# A nanobody against a RelE/ParE family toxin

The target is a RelE/ParE family toxin from a type II toxin-antitoxin system of Hyphomicrobiales, and the sequence shown may be one domain of it. The site spans one face of a helix and the neighbouring loops and strands.

Target sequence: MHIVYTRRALDHLATHAAAIARDNPGAAREQVARIRRSINQLATFPDMGRPGRIEGTRELAAPRTQFVIVYRTEPQRVVILRVLHGRQKYP

The binder is a nanobody (VHH) of 124 residues, which starts as: QVQLQESGGGLVQAGDSLRLSCAASGRTSSIIQVGWFRQAPGKEREFVAGIRMRSGSTHYADFVKGRFTISRDNVKNTVYLQMNSLKPEDTAVYYCAALARSSSSSGNDLNIYWGQGTQVTVSS

A model of the two together, with the target as the first chain:
Amino acid sequence: MHIVYTRRALDHLATHAAAIARDNPGAAREQVARIRRSINQLATFPDMGRPGRIEGTRELAAPRTQFVIVYRTEPQRVVILRVLHGRQKYP
Amino acid sequence: QVQLQESGGGLVQAGDSLRLSCAASGRTSSIIQVGWFRQAPGKEREFVAGIRMRSGSTHYADFVKGRFTISRDNVKNTVYLQMNSLKPEDTAVYYCAALARSSSSSGNDLNIYWGQGTQVTVSS
């Protein structure tokens, strides 16, 4: 399966990285790497997340971060919808 | 920390059946899911079937259309793929993969482990 990021998900990731980087650029790079690693694993095991708050979505907590990946599966791809801090409200 | 070995591949004729085995060793209690994948020459690797080890729940690619069945034997730490009504387009190298928890002290990281593959060839 292929991984596709929505613009919103990319914006979320960039915003979170920038916020962390203000205090610790190395930590920002490491957190982004952990998030991307978890996202890439969805290409092989797309159902490893739990059913999401919104119908048709799934949620995966990225290990050793406070971030949750919101995504949906399609026959040939995984679409990354959002990357949220664990205490963020959504939709 | 997890090793996987596929077996059961071979040369068969269209309409035949084969059973593939994926034997796991090492930290097998850490395995969360096992999946079967296949790769035909010149094509990308594709998902075939998966099973969650704790619940036993299964899921299949659309092209399977009920021809293949994934199952497990938790005593033997083995996952099977029963392939019935084989077609020439099923010709591929079949791989198993396991999603497992890492033993890392820094958290519950997940790792993916791959077997070496077993060839299935279906002649018309």

Residues are numbered sequentially along each chain, not by an antibody scheme. All structures and binding outcomes here are computed, and none has been checked by experiment.

In the starting model, the binder's CDR3 loop supplies A97, L99 and I112 around target F45, while framework residues F37 and W114 rest against target T44. Binder L110 and N111 form hydrogen bonds with the helix, S106 and D109 meet target R64, and Q33 and R52 reach target D47. Each step mutates the running best, initially this design, and is compared with it.

## CDR3 along the helix and the R64 loop

What happens when I112M puts methionine into the binder's CDR3?

Predicted binding is greatly reduced, and the mutation is dropped. I112 lies against target Q41, T44 and F45, where the helix gives way to a loop. With methionine, the nanobody cannot be placed reliably, so the new contacts are unknown. A compact, branched side chain may fit here better than a long, flexible one.

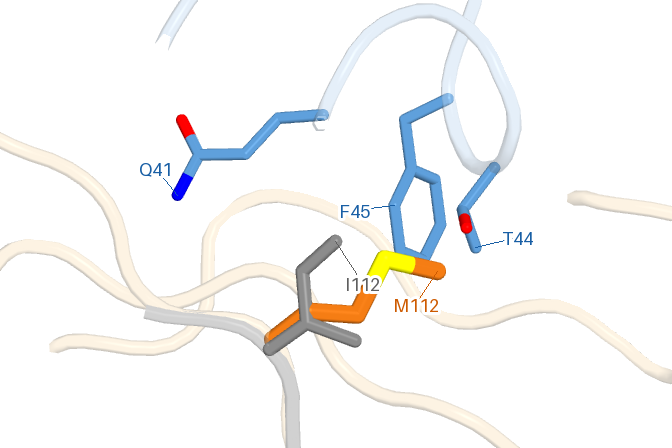
I112M laid onto the earlier design's pose, with the old side chain gray, the new one orange and target Q41, T44 and F45 blue. Only one of the repeated predictions is pictured each time, with dashes for its possible hydrogen bonds; a bond that most other predictions lack is treated as absent in the text.

How does the neighbouring binder mutation N111V fare?

It is predicted to bind worse, so N111 stays. The asparagine forms a hydrogen bond with target R37, whereas valine only grazes R37 and Q41. Valine has no polar side-chain group to offer the arginine, which probably explains the loss.

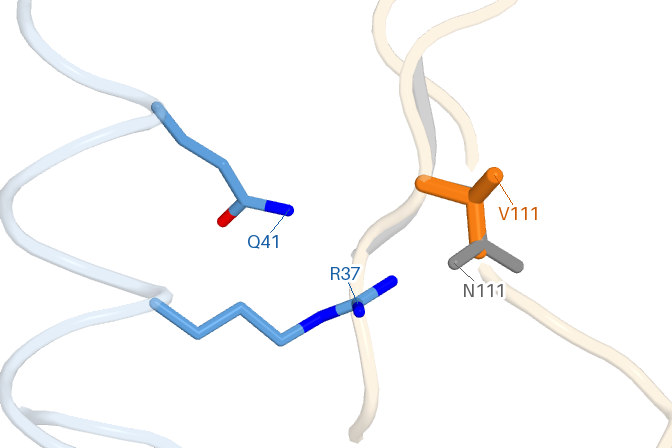
N111V beside target R37 and Q41.

What does N108D do to the design?

Predicted binding is essentially unchanged, and the running best stands. Binder N108 has only faint contact with target P63, and aspartate merely brushes P63 and R64. The added negative charge forms no salt bridge with that arginine, which may be why it makes little difference.

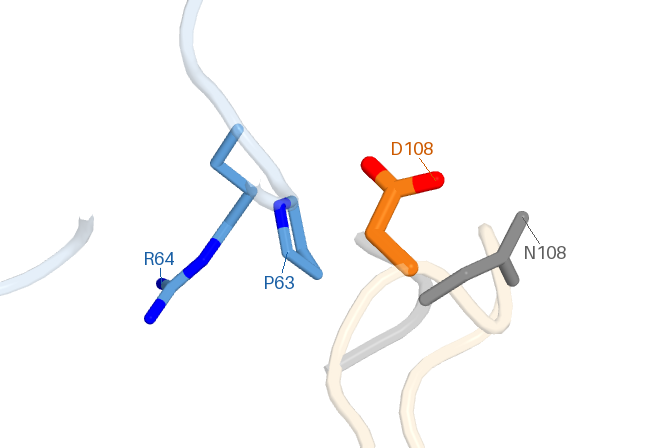
N108D near target P63 and R64.

What follows when S106Y and L110F are made together?

Predicted binding is improved, and both mutations enter the running best. Binder F110 keeps the backbone hydrogen bonds that leucine makes to target R37 and Q41, and adds packing against M48 and P63, nonpolar partners that suit an aromatic ring. Y106 gives up serine's hydrogen bond and close contact with target R64, now only skimming it. Binder D109 also loses its packing against R64 and gains a salt bridge with target R37. The phenylalanine is a plausible source of the gain, but this step does not separate the two mutations.

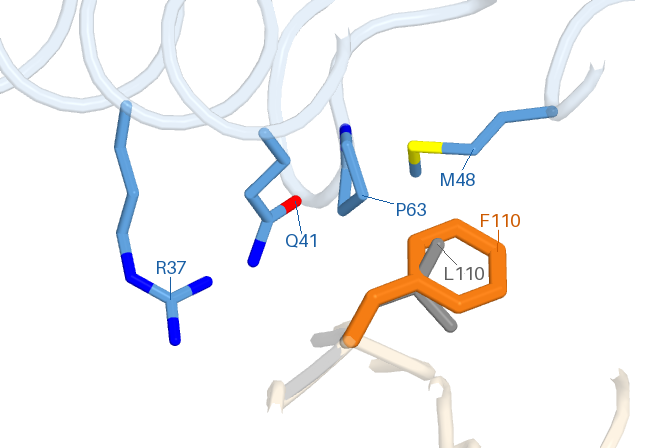
L110F with target R37, Q41, M48 and P63.

How does the calculation judge D109W combined with N111S?

The pair is strongly disfavored and is discarded. Tryptophan lies against target P63 and R64 but cannot replace the aspartate's salt bridge with R37. Serine loses the asparagine's hydrogen bond to R37 and hardly reaches target Q41, and the backbone of binder F110 lets go of R37 too. Stripping this arginine of its partners is a likely cause, though each mutation's share is unknown.

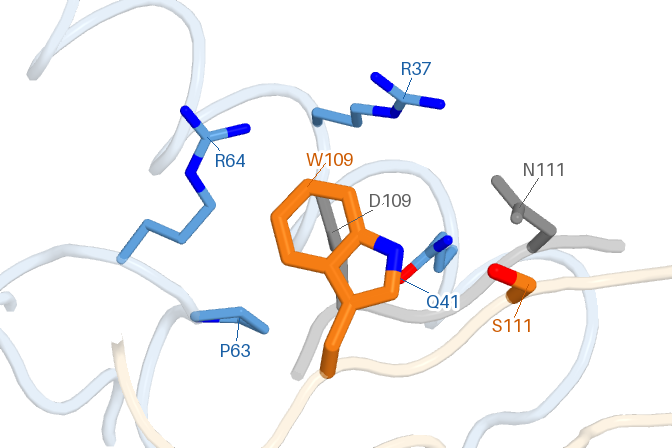
D109W and N111S with target R37, Q41, P63 and R64.

## Around target F45, D47 and M48

What is the effect of S104R together with I112T?

The variant is predicted to bind far worse, and neither mutation is kept. Binder position 104 has no stable contact with the target as serine or arginine. At 112, isoleucine's packing against target Q41, T44 and F45 fades to marginal contact. Threonine is similarly branched but smaller and polar, so suspicion falls on it, although an effect of S104R cannot be excluded.

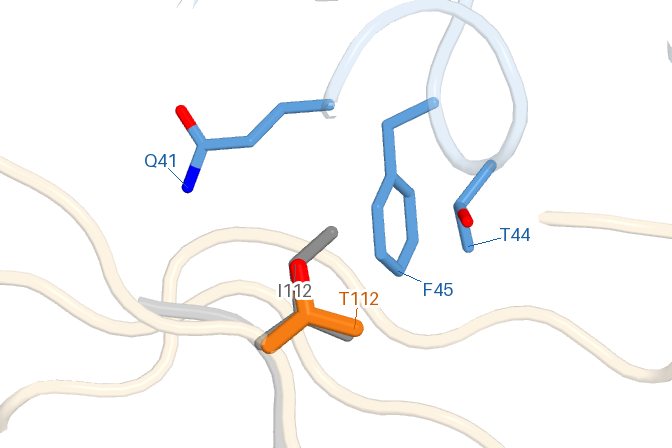
I112T against target Q41, T44 and F45.

Where does L99P, near the start of CDR3, leave the design?

Predicted binding is sharply reduced, so leucine remains. Binder L99 covers target F45 and M48, and the proline variant yields no dependable model of the complex. Proline has less reach and restricts the backbone, and either property could disturb this nonpolar contact.

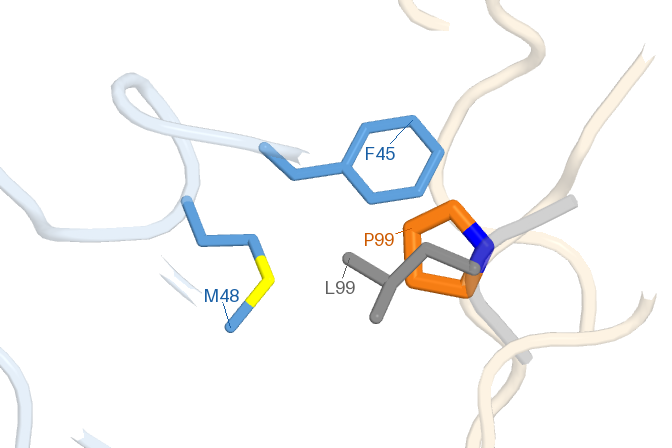
L99P beside target F45 and M48.

What comes of changing the aromatic ring with F110W?

The calculation disfavors it, and F110 is retained. Tryptophan preserves the backbone hydrogen bonds to target R37 and Q41 and still meets M48, but the packing against P63 is lost. The larger ring seems to fit less well between those two residues.

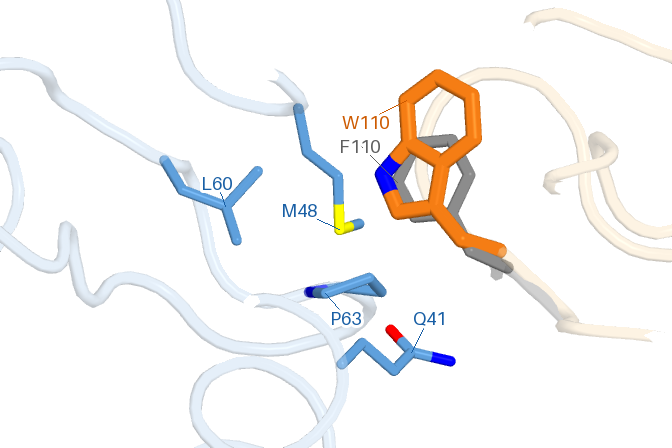
F110W with target Q41, M48, L60 and P63.

How does R52T, in the binder's CDR2, compare with the running best?

Predicted binding is about the same, and the mutation is not adopted. R52 forms a salt bridge with target D47 and a hydrogen bond to its backbone. Threonine makes no lasting contact, and binder Q33 loses its own hydrogen bond to D47. The contacts alone would suggest a penalty; perhaps these polar groups are almost as well satisfied by water.

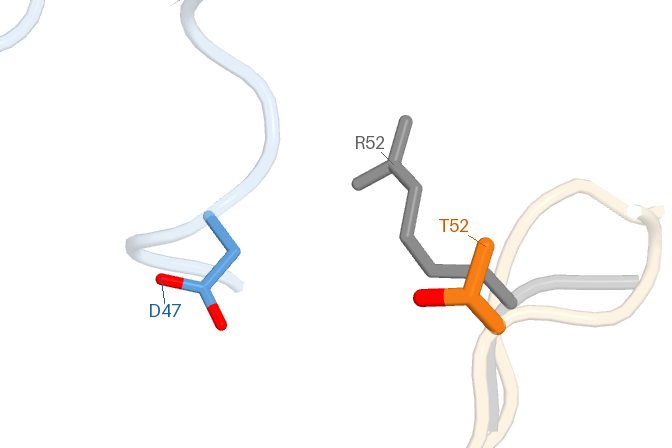
R52T near target D47.

What happens with L99S?

This variant is predicted to bind much worse and is set aside. In place of leucine's fit against target F45 and M48, there is no trustworthy arrangement of the two proteins. Serine lacks proline's backbone restriction yet also fares badly, which points to the loss of leucine's hydrophobic bulk as the shared problem.

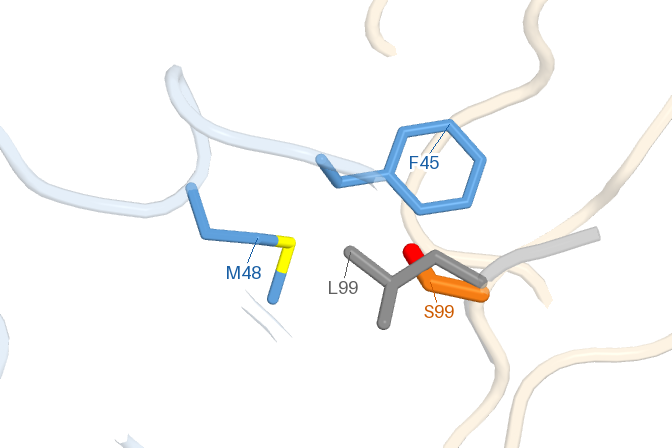
L99S beside target F45 and M48.

How does I112L, an exchange between isomers, turn out?

It is heavily disfavored by the calculation, and I112 stays. Isoleucine nestles against target Q41, T44 and F45, while the leucine variant cannot be positioned with any certainty. Since the two side chains match in size and are both hydrophobic, the position of the branch appears to matter.

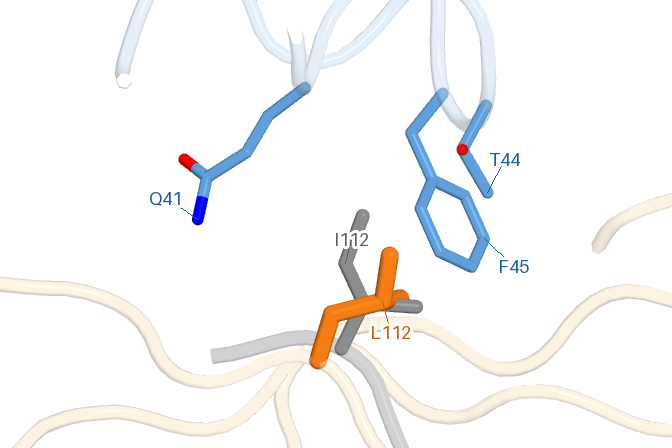
I112L against target Q41, T44 and F45.

What results from pairing Q33D in CDR1 with F110Q in CDR3?

Predicted binding is greatly reduced, and the pair is rejected. In the running best, Q33 touches target F45 and forms a hydrogen bond with D47, while F110 lies against M48 and P63. The variant gives no reliable complex. Aspartate could repel D47 and glutamine could weaken the nonpolar packing, but neither idea is tested alone.

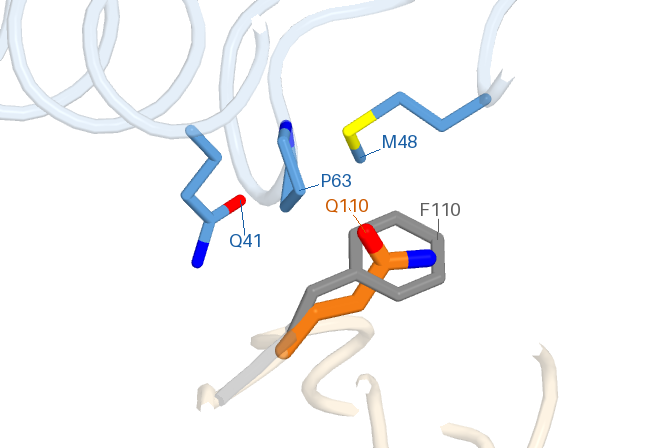
F110Q with target Q41, M48 and P63.

## The CDR3 stretch from Y106 to I112

What does a positive charge, introduced by N111K, do?

The design is predicted to bind worse, so asparagine is kept. Lysine loses the hydrogen bond to target R37 and only brushes Q41. The backbone bond from binder F110 to R37 also disappears, as does the packing of binder D109 against target P63. Charge repulsion may contribute, but valine is disfavored here too, so the missing hydrogen bond is the simpler inference.

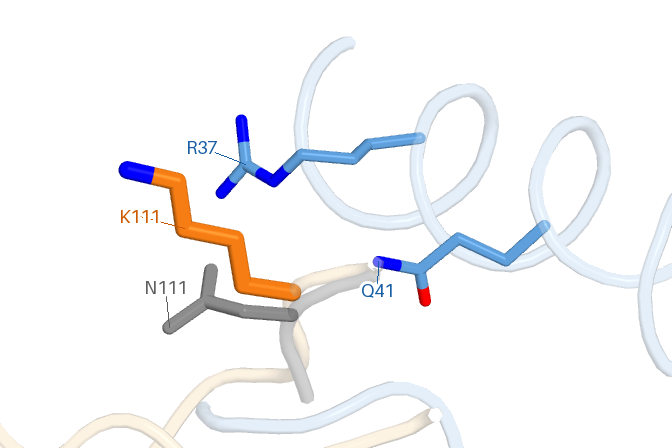
N111K beside target R37 and Q41.

How does the design respond to G107P?

Predicted binding is improved, and P107 joins Y106 and F110 in the running best. Glycine has no persistent target contact, and proline itself only grazes target P63. Its neighbour, binder N108, now rests against target L60 and forms a hydrogen bond with the backbone of A61. Replacing flexible glycine with rigid proline may hold the loop in a shape that suits this strand.

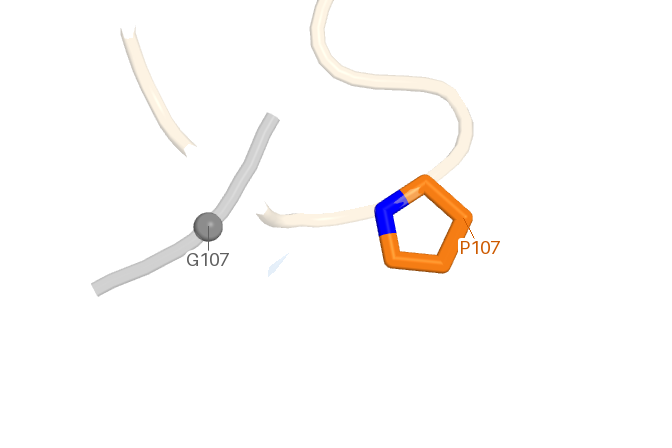
G107P with the old binder laid onto the new pose and no target residue close enough to be drawn.

What is the outcome of Y106Q with I112Y?

The calculation strongly disfavors the pair, and neither is carried forward. In the running best, Y106 now leans on target R64, and I112 still meets Q41, T44 and F45. The variant's placement is too uncertain to give contacts. Tyrosine may be too bulky at 112, consistent with that position's sensitivity to shape, but losing the ring at 106 could also count.

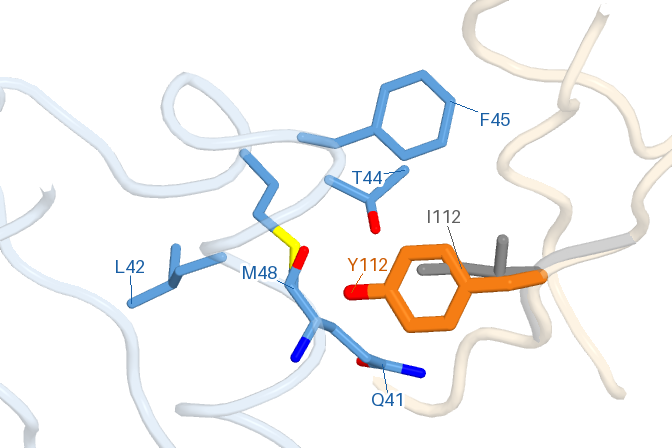
I112Y laid onto the earlier design's pose, with target Q41, L42, T44, F45 and M48.

How do G35V and F110E fare together?

They are predicted to make binding far worse and are dropped. Binder G35, in CDR1, lies just within reach of target F45, while F110 contacts M48 and bonds through its backbone to R37 and Q41. No dependable complex emerges for the variant. Valine might crowd F45, and glutamate would put a charge beside nonpolar M48; either or both could be responsible.

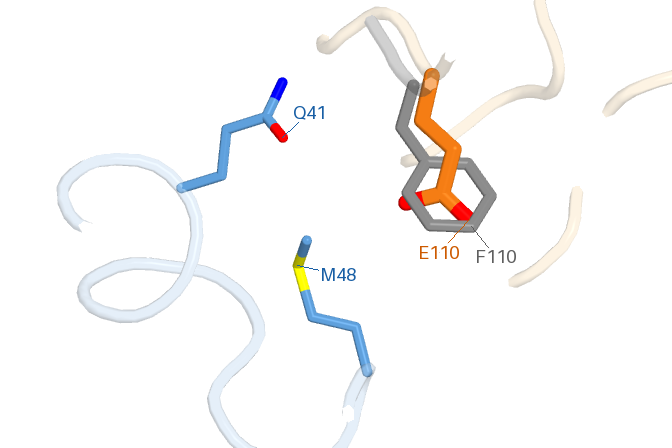
F110E laid onto the earlier design's pose, with target Q41 and M48.

What does N108A change?

Predicted binding stays roughly level, and the running best keeps N108. Alanine loses the contact with target L60 and the hydrogen bond to A61, retaining only a light touch on P63. Binder Y106 also loses its packing against target R64, but P107 settles against target A61, A62 and P63. These changes may offset each other, suggesting that the benefit of proline does not depend on the asparagine's contacts.

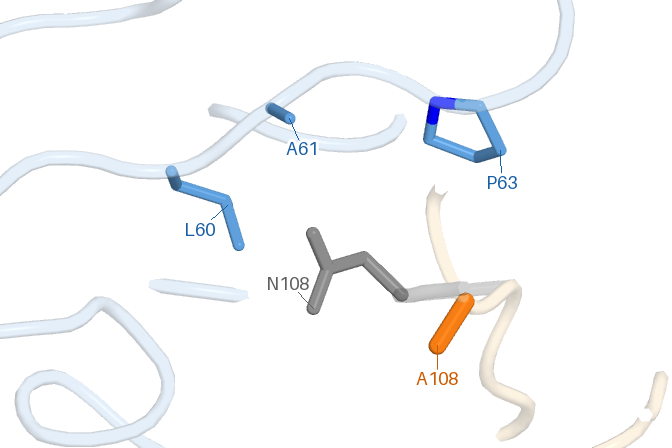
N108A with target L60, A61 and P63.

What happens when I112D introduces an acidic side chain?

Predicted binding is severely reduced, and isoleucine stays. Its contacts with target Q41, T44 and F45 give way to a complex that cannot be modelled with confidence. Aspartate lacks isoleucine's nonpolar shape, and burying a charge beside F45 would probably be costly.

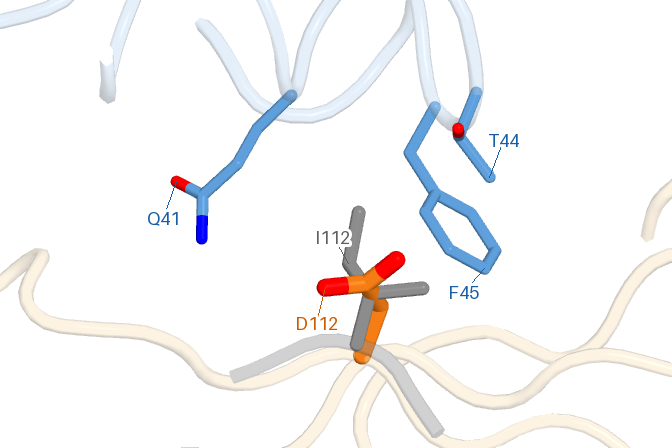
I112D against target Q41, T44 and F45.

## The whole interface

The best design overall carries S106Y, G107P and L110F. It is predicted to bind far better than the starting nanobody, and its interface is modelled with confidence.

Final sequence: QVQLQESGGGLVQAGDSLRLSCAASGRTSSIIQVGWFRQAPGKEREFVAGIRMRSGSTHYADFVKGRFTISRDNVKNTVYLQMNSLKPEDTAVYYCAALARSSSSYPNDFNIYWGQGTQVTVSS

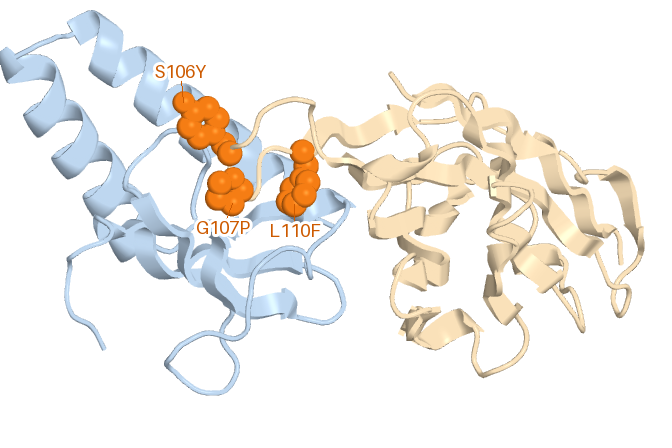
The final complex, with the target pale blue, the binder pale orange and the side chains that differ from the start as orange spheres.

The predictions favor a binder that covers target F45 and its neighbours with well-fitted hydrophobic side chains: isoleucine at 112, where even leucine is disfavored, and leucine at 99. At binder position 110 they favor phenylalanine against target M48, a choice that arrives together with tyrosine at 106. They also favor polar partners for target R37, supplied by binder N111, D109 and the backbone of F110, and a proline at 107 that probably steadies the loop.

Binder positions 52 and 108 tolerate the substitutions tried, despite their modelled hydrogen bonds. The calculations argue against reshaping I112, shortening L99, enlarging F110 or removing the partners of target R37. Polar or charged residues at 110 also look unfavorable, though that evidence comes only from paired mutations.